The target is a mobilization protein from Bacteroidota.

Target sequence: MMKKQKIEFRVTSLDKAIIEKKAEHSGLSVSEYIRRSALNQKIDYKLTEKELEIYKDLHRYRRNFVLISNMFKIKDPDLVRSIRQTIEEIQEHLKKLQ

Starting minibinder sequence: SEAEEALENLREIIAELAEEAGVDPEELIEEVREELEQEYSGSPLAFLAVFFAALAELIEEYGVDVEEYADEIGEYMEEVVDSLMQ

Backbone model:
């Protein structure tokens, strides 16, 4: 979704330097750092190992669901095994969110 | 949300399949939830794991044929994951 609105404000030169350093440390542009900070969005800052694992898990589940959906259609004899295997992976993922 | 709506639709499909097999859908879902030791921690994936377990039980223990709902089940599962990836 394209951003449609602009916010402008002034800061002291010291505040500007501090904000620029924090944005650099987080791997974000200054405007993105300020936006996330003001909206109480997560700003950490190097993808944590948890966040990276969550993202990888979601991509894997998406692929697994396509396979399982197809197995329903062809009545694949491995269907139940594939379902149970996916359940185990989801449960391991949920433990990471704790 | 889109994930919650897709999960409700999946629950309805499982309920229809359970009733066709003469199984109380609420009892089935609670039984598999307890077997998974799942507490519905507010994650759509927790609900999805429970619903998968109920579906597996219906297929394996009760011989339910899910072919009629195959496209819908797949579509709703993908909608749950796609909503989480946004």
């Amino acid at each position: 979704m394209m951003k449609k609105q602009k916010i402008e404000f002034r800061v002291t030169s010291l505040d500007k330097a501090i904000i620029e350093k924090k944005a650099e440390h987080s791997g974000l542009s200054v405007s993105e750092y300020i936006r996330r900070s003001a909206l109480n969005q997560k700003i950490d800052y190097k993808l944590t190992e948890k966040e990276l694992e969550i993202y990888k898990d979601l991509h894997r589940y998406r692929r697994n669901f396509v396979l399982i959906s197809n197995m329903f259609k062809i009545k694949d004899p491995d269907l139940v095994r594939s379902i149970r295997q996916t359940i185990e992976e989801i449960q391991e993922h949920l433990k990471k969110l704790q | 949300s889109e994930a919650e709506e897709a999960l409700e639709n999946l629950r309805e499909i499982i309920a229809e399949l359970a009733e066709e097999a003469g199984v109380d859908p609420e009892e089935l879902i609670e039984e598999v939830r307890e077997e998974l030791e799942q507490e519905y921690s507010g994650s759509p994936l927790a609900f999805l794991a429970v619903f998968f377990a109920a579906l597996a039980e219906l297929i394996e223990e009760y011989g339910v044929d899910v072919e009629e709902y195959a496209d819908e089940i797949g579509e709703y599962m993908e909608e749950v994951v796609d909503s989480l990836m946004q």

Every structure and binding outcome here comes from computation, not measurement.

## Step 1: Phe52 to Met

Phe52, in binder helix 3, lies against the target's Phe65, Ile68, Ile83, Thr86 and Ile87. The binder carrying Phe52 to Met is predicted to outperform the starting design, and the edit is kept. Methionine retains all these partners except Ile68, while two packing contacts elsewhere drop away. The contacts do not explain the gain, though a flexible side chain may fit this hydrophobic patch more easily.

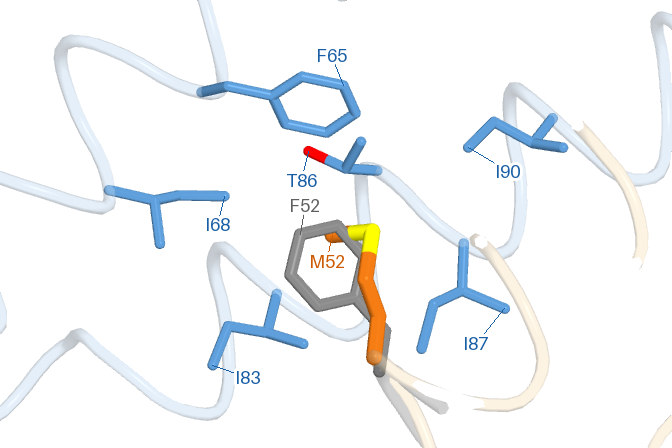
Phe52 to Met beside target Phe65, Ile83 and Ile87, with the old side chain gray, the new one orange and target residues blue. Only one of the repeated predictions is pictured each time, with dashes for its possible hydrogen bonds; the text goes by what most predictions agree on, which may be fewer bonds.

## Step 2: Ile59 to Phe

Ile59, further along binder helix 3, touches target Leu79 and Val80. With Ile59 to Phe, predicted affinity falls far below that of the best design so far, and the edit is dropped. The complex can no longer be modelled with confidence, possibly because the ring is too bulky here.

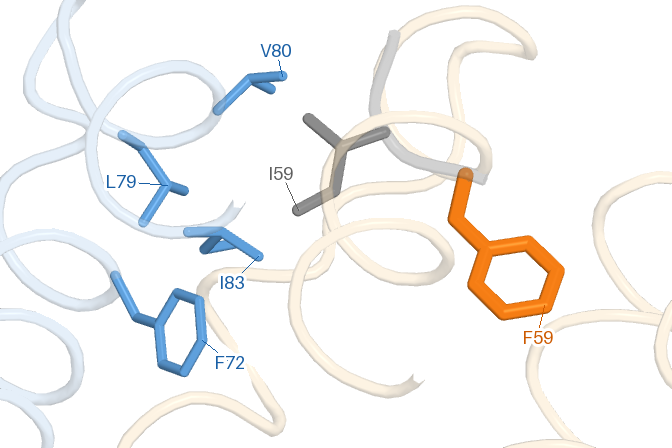
Ile59 to Phe, overlaid on the earlier pose, near target Phe72, Leu79 and Val80.

## Step 3: Glu67 to Leu

Glu67, in a binder loop, rests against target Lys75 and forms a salt bridge with it. Against the best design so far, Glu67 to Leu is predicted to leave binding about unchanged, and it is not adopted. Leucine meets target Lys73 instead, and binder Leu36 regains packing with target Gln91, which may offset the lost charge pair.

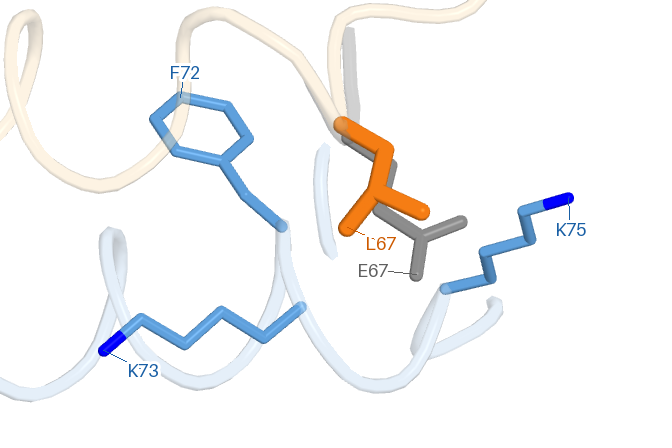
Glu67 to Leu with target Phe72, Lys73 and Lys75.

## Step 4: Asp71 to Ser

Asp71, in binder helix 4, forms a salt bridge with target Lys73. The predicted effect of Asp71 to Ser on binding is detrimental, so aspartate stays. Serine only grazes the lysine, and the missing negative charge probably accounts for the decline.

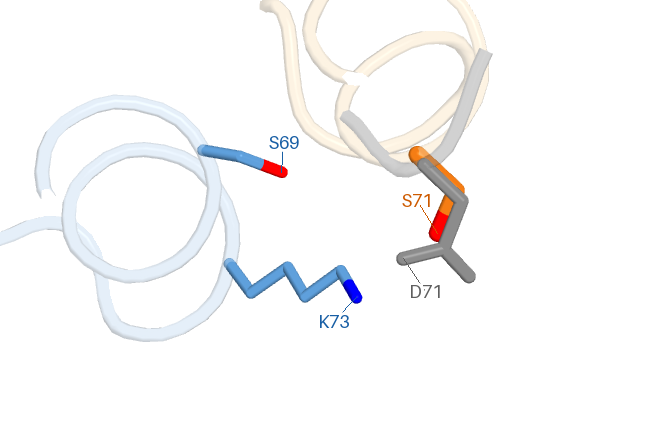
Asp71 to Ser with target Ser69 and Lys73.

## Step 5: Leu45 to Ser and Ala53 to Met

Both edits lie in binder helix 3, where Leu45 contacts target His93 and Ala53 just reaches target Ile87. The binder carrying the pair is predicted to underperform the best design so far by a wide margin, and neither is kept. No reliable pose emerges. Lost hydrophobic surface at position 45 or crowding at 53 could be responsible.

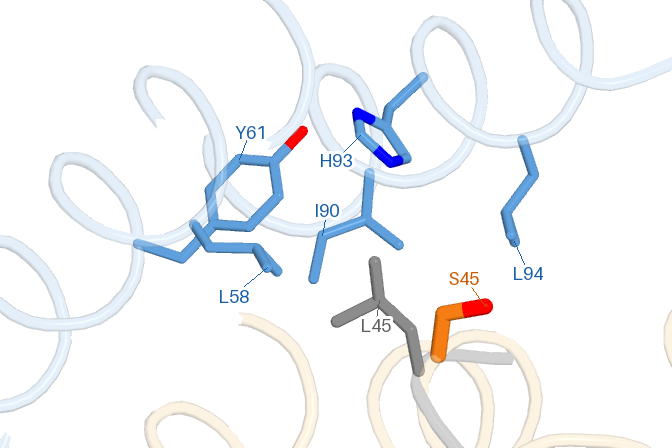
Leu45 to Ser, overlaid on the earlier pose, near target Leu58, His93 and Leu94.

## Step 6: Glu39 to Ile and Leu45 to Phe

Binder loop residue Glu39 has no consistent target partner, while Leu45 touches target His93. With both edits, predicted affinity diminishes, and the pair is discarded. Ile39 reaches target Leu94 and Phe45 meets target Leu58, but the binder shifts, losing among other contacts the backbone hydrogen bond between its Leu36 and target Gln91. The shift may cost more than the new packing supplies, though neither edit can be blamed alone.

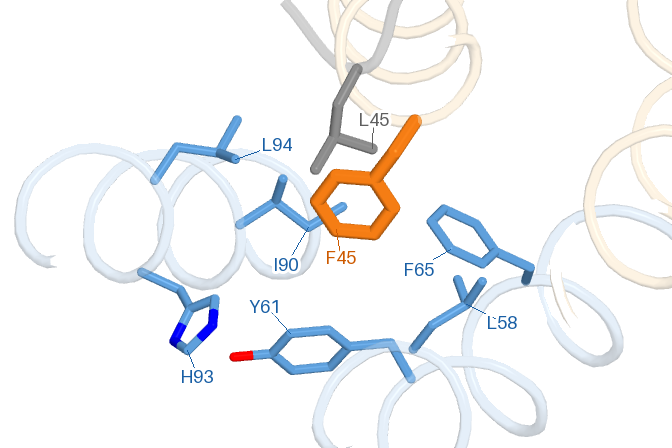
Leu45 to Phe among target Leu58, Tyr61, His93 and Leu94.

## Step 7: Glu78 to Val

Glu78, in binder helix 4, forms a salt bridge with target Arg62. Against the best design so far, Glu78 to Val is predicted to give a better binder, and it is carried forward. Binder Val78 and Val81 now both press against the arginine. Its long aliphatic stem plausibly benefits more from nonpolar cover than from this charge pair.

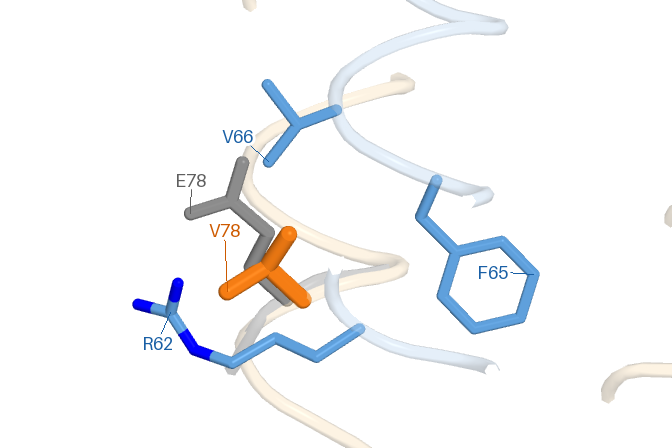
Glu78 to Val with target Arg62, Phe65 and Val66.

## Step 8: Ser41 to Gln and Ala49 to Tyr

Ser41, in a binder loop, makes no lasting target contact, and Ala49 in helix 3 brushes target Ile87 and Ile90. The combined effect on predicted binding is unfavorable, and both edits are dropped. Gln41 remains unengaged, Tyr49 lies against target Ile87 and Gln91, and binder Glu39 and Tyr40 gain contacts. However, binder Leu36 loses its hold on Ile87 and Gln91, perhaps displaced by the tyrosine, although the edits are not tested separately.

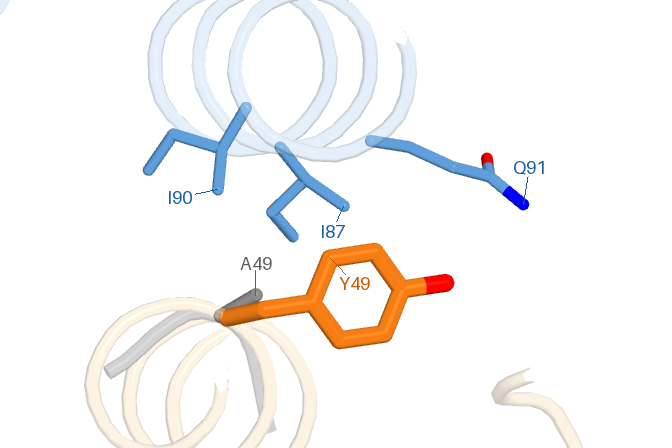
Ala49 to Tyr with target Ile87, Ile90 and Gln91.

## Step 9: Leu48 to Asp

Leu48, in binder helix 3, sits against target Phe65. The binder carrying Leu48 to Asp is predicted to bind far less well than the best design so far, so leucine stays. The variant cannot be placed confidently, consistent with the cost of burying a charge against an aromatic ring.

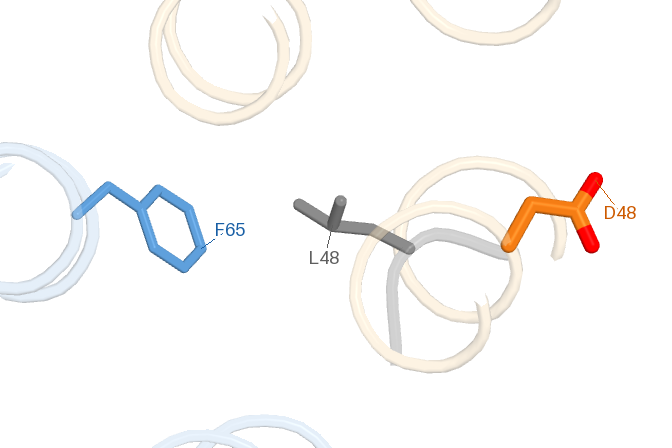
Leu48 to Asp, overlaid on the earlier pose, beside target Phe65.

## Step 10: Leu45 to Tyr

In the best design so far, binder Leu45 lightly touches target Leu58, Tyr61, Ile90, His93 and Leu94. With Leu45 to Tyr, predicted affinity drops sharply, and the edit is rejected. Tyrosine packs more firmly against Leu58, His93 and Leu94, so the contacts alone do not explain the loss. The site may accommodate a rigid ring and its hydroxyl poorly.

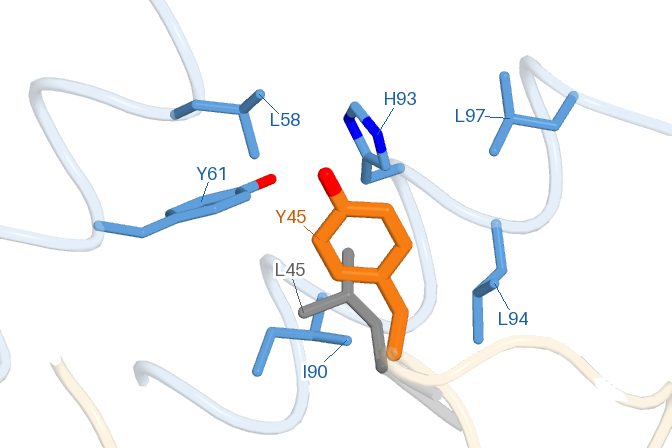
Leu45 to Tyr among target Leu58, Tyr61, His93 and Leu94.

## Step 11: Ala53 to Gly and Gly74 to Pro

Ala53 in binder helix 3 grazes target Ile87, and Gly74 in helix 4 grazes target Ser69. Against the best design so far, the two edits are predicted to make a stronger binder, and both are kept. Gly53 remains marginal, whereas Pro74 settles against target Ser69 and Phe72. Salt bridges from binder Asp65 and Asp71 to target Lys75 and Lys73, respectively, disappear. The new packing may outweigh them, but the gain can be assigned only to the pair.

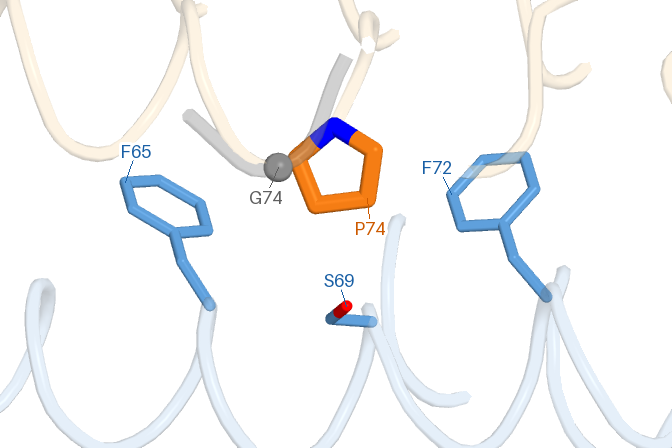
Gly74 to Pro with target Phe65, Ser69 and Phe72.

## Step 12: Ser43 to Asn

Ser43, in the loop before binder helix 3, makes only glancing contact with target Leu94. The predicted effect of Ser43 to Asn is strongly detrimental, and serine is retained. No dependable pose results. So light a contact does not explain this, though serine may help start the helix or fit a tight space.

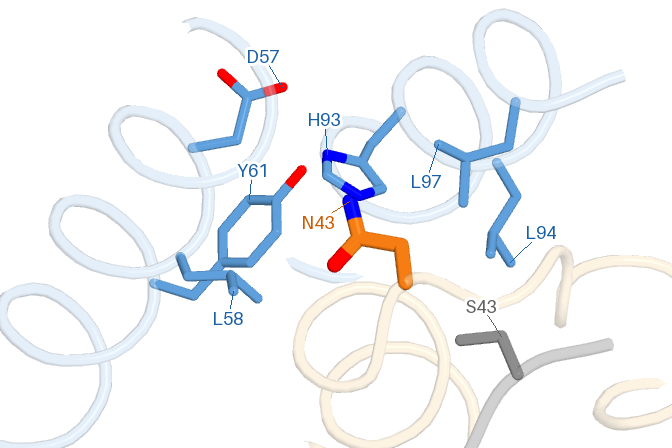
Ser43 to Asn, overlaid on the earlier pose, near target Leu58, Tyr61 and Leu94.

## Step 13: Asp24 to Ser

Asp24 lies in a binder loop and has no regular contact with the target. The binder carrying Asp24 to Ser is predicted to fall far short of the best design so far, and the edit is dropped. Its placement on the target becomes uncertain. Interface contacts offer no explanation, but an effect on the binder's own fold is possible.

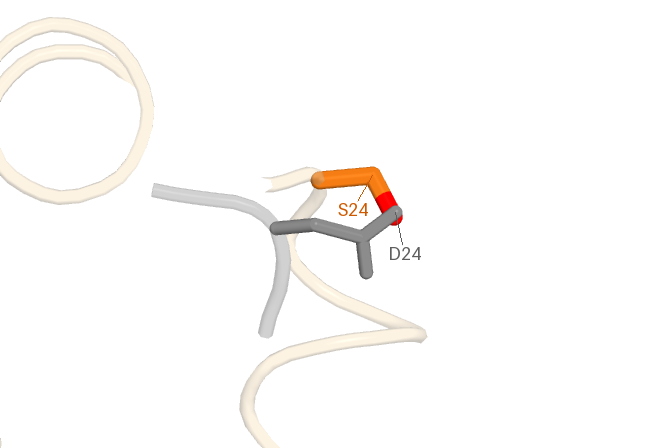
Asp24 to Ser, overlaid on the earlier pose, with no target residue close enough to draw.

## Step 14: Met77 to Trp

Met77, in binder helix 4, leans on target Phe65. With Met77 to Trp, predicted affinity is greatly diminished, and the edit is set aside. The model yields no trustworthy pose, suggesting that the double ring exceeds the available room.

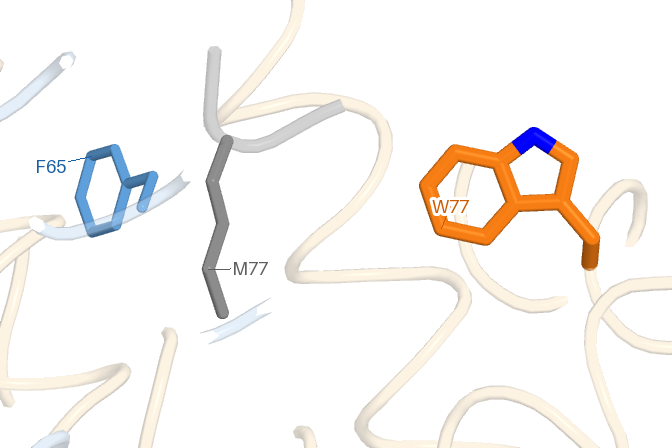
Met77 to Trp, overlaid on the earlier pose, beside target Phe65.

## Step 15: Glu57 to Asp

Glu57, in binder helix 3, forms a salt bridge with target Arg84. Against the best design so far, Glu57 to Asp is predicted to leave binding much the same, and glutamate stays. Aspartate preserves the bridge, so charge appears to matter more than length here.

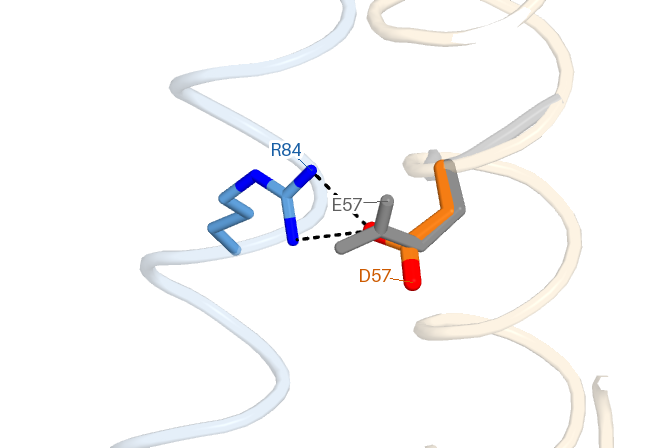
Glu57 to Asp with target Arg84.

## Step 16: Glu60 to Leu

Glu60, also in binder helix 3, touches target Val80 and forms a salt bridge with target Arg84. The effect of Glu60 to Leu on predicted binding is severely unfavorable, and the edit is discarded. The binder no longer docks with confidence, probably because leucine cannot supply the charge that complements the arginine.

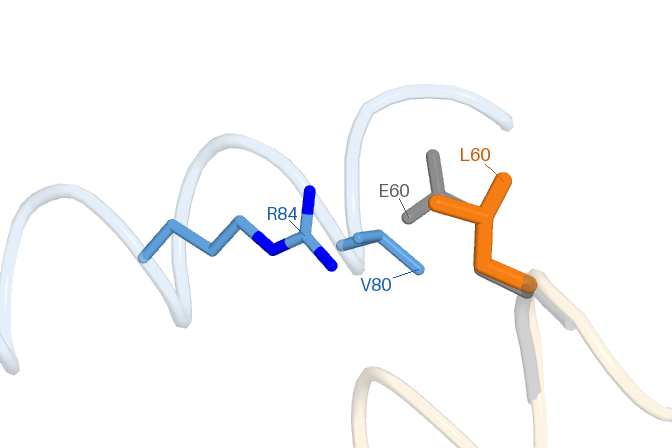
Glu60 to Leu with target Val80 and Arg84.

## Step 17: Met52 to Gln

Binder Met52 contacts target Phe65, Ile83, Thr86 and Ile87. The binder carrying Met52 to Gln is predicted to underperform the best design so far, so methionine remains. Glutamine loses Thr86 but keeps the other partners. It is similar in size and flexibility, so its polar amide is the likely liability in this hydrophobic patch.

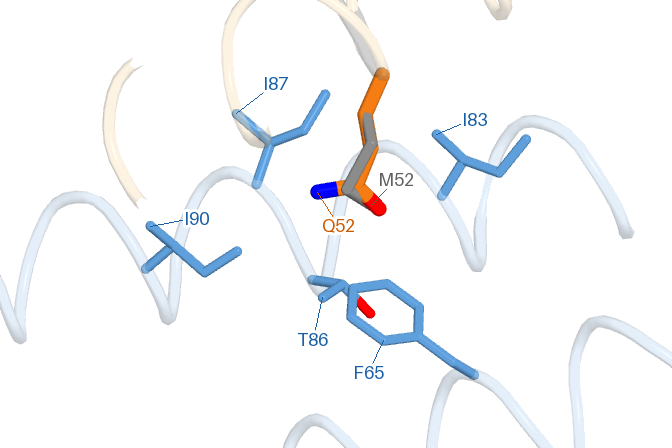
Met52 to Gln among target Phe65, Ile83, Thr86 and Ile87.

## Step 18: Met85 to Val

Met85, near the end of binder helix 4, spans target Tyr55, Leu58, His59 and Arg62 and makes a backbone hydrogen bond to target Lys21. With Met85 to Val, predicted affinity declines, and the edit is not kept. Valine retains only Tyr55 and Leu58, probably because it is too short to cover the whole patch.

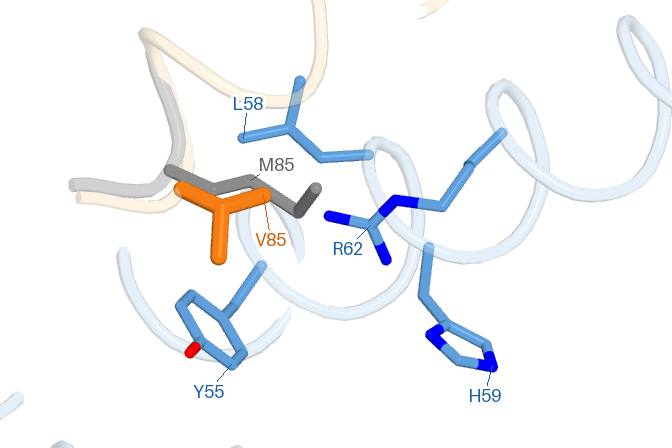
Met85 to Val with target Tyr55, Leu58, His59 and Arg62.

## Step 19: Met77 to Phe

Binder Met77 still rests against target Phe65. Against the best design so far, Met77 to Phe is predicted to produce a better binder, and it is kept. Phe77 has the same partner, so the gain may reflect better packing between aromatic rings, with a single ring fitting where tryptophan apparently does not.

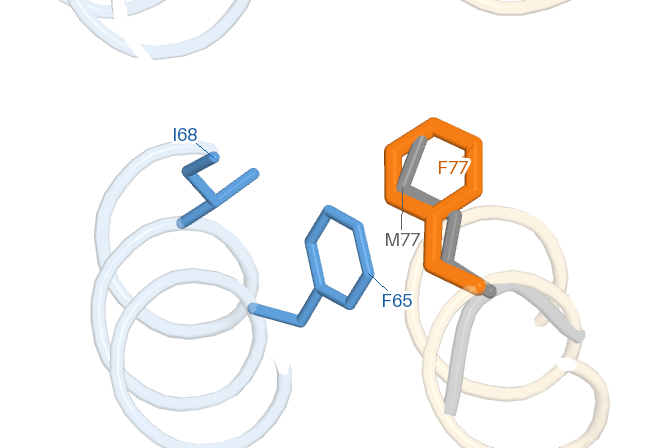
Met77 to Phe with target Phe65 and Ile68.

## Final design

The best design overall carries Phe52 to Met, Ala53 to Gly, Gly74 to Pro, Met77 to Phe and Glu78 to Val. It is predicted to bind far better than the starting design, and its interface is modelled with confidence.

Final sequence: SEAEEALENLREIIAELAEEAGVDPEELIEEVREELEQEYSGSPLAFLAVFMGALAELIEEYGVDVEEYADEIPEYFVEVVDSLMQ

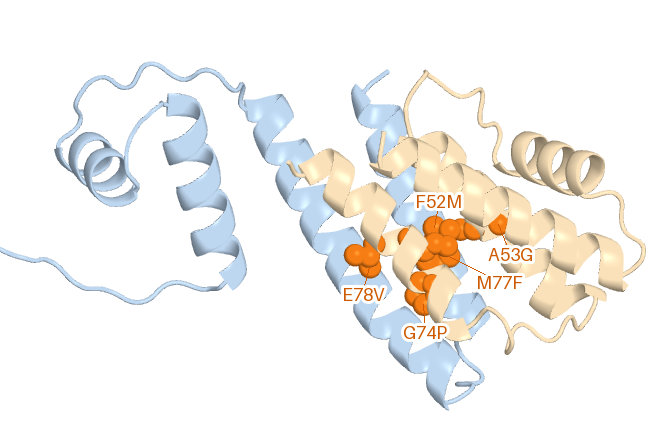
The final complex, with the target pale blue, the binder pale orange and side chains that differ from the start as orange spheres.

## What this target wants from a binder

The predictions favor a closely fitted hydrophobic face on binder helices 3 and 4, centered on target Phe65. Binder Leu48, Met52, Phe77 and Val81 surround that ring, with a flexible nonpolar side chain preferred at 52 and a single aromatic ring at 77. On one side, binder Val66, Ala70, Ile73 and Pro74 cover target Phe72, although the proline is tested only together with Gly53. On the other, binder Leu45, Leu84 and the long Met85 engage the patch around target Leu58.

Around this core, the predictions favor acidic residues at binder positions 57 and 60 facing target Arg84, and aspartate over serine at 71. Target Arg62 is served well by nonpolar binder Val78 alongside a salt bridge from Asp82. The backbone hydrogen bond between binder Leu36 and target Gln91 also appears worth preserving.

The predictions disfavor polar or charged side chains at binder positions 48 and 52, aromatic rings at 45 and 59, tryptophan at 77 and a short side chain at 85. They also favor leaving binder loop residues Asp24 and Ser43 in place, even though these make little or no contact with the target.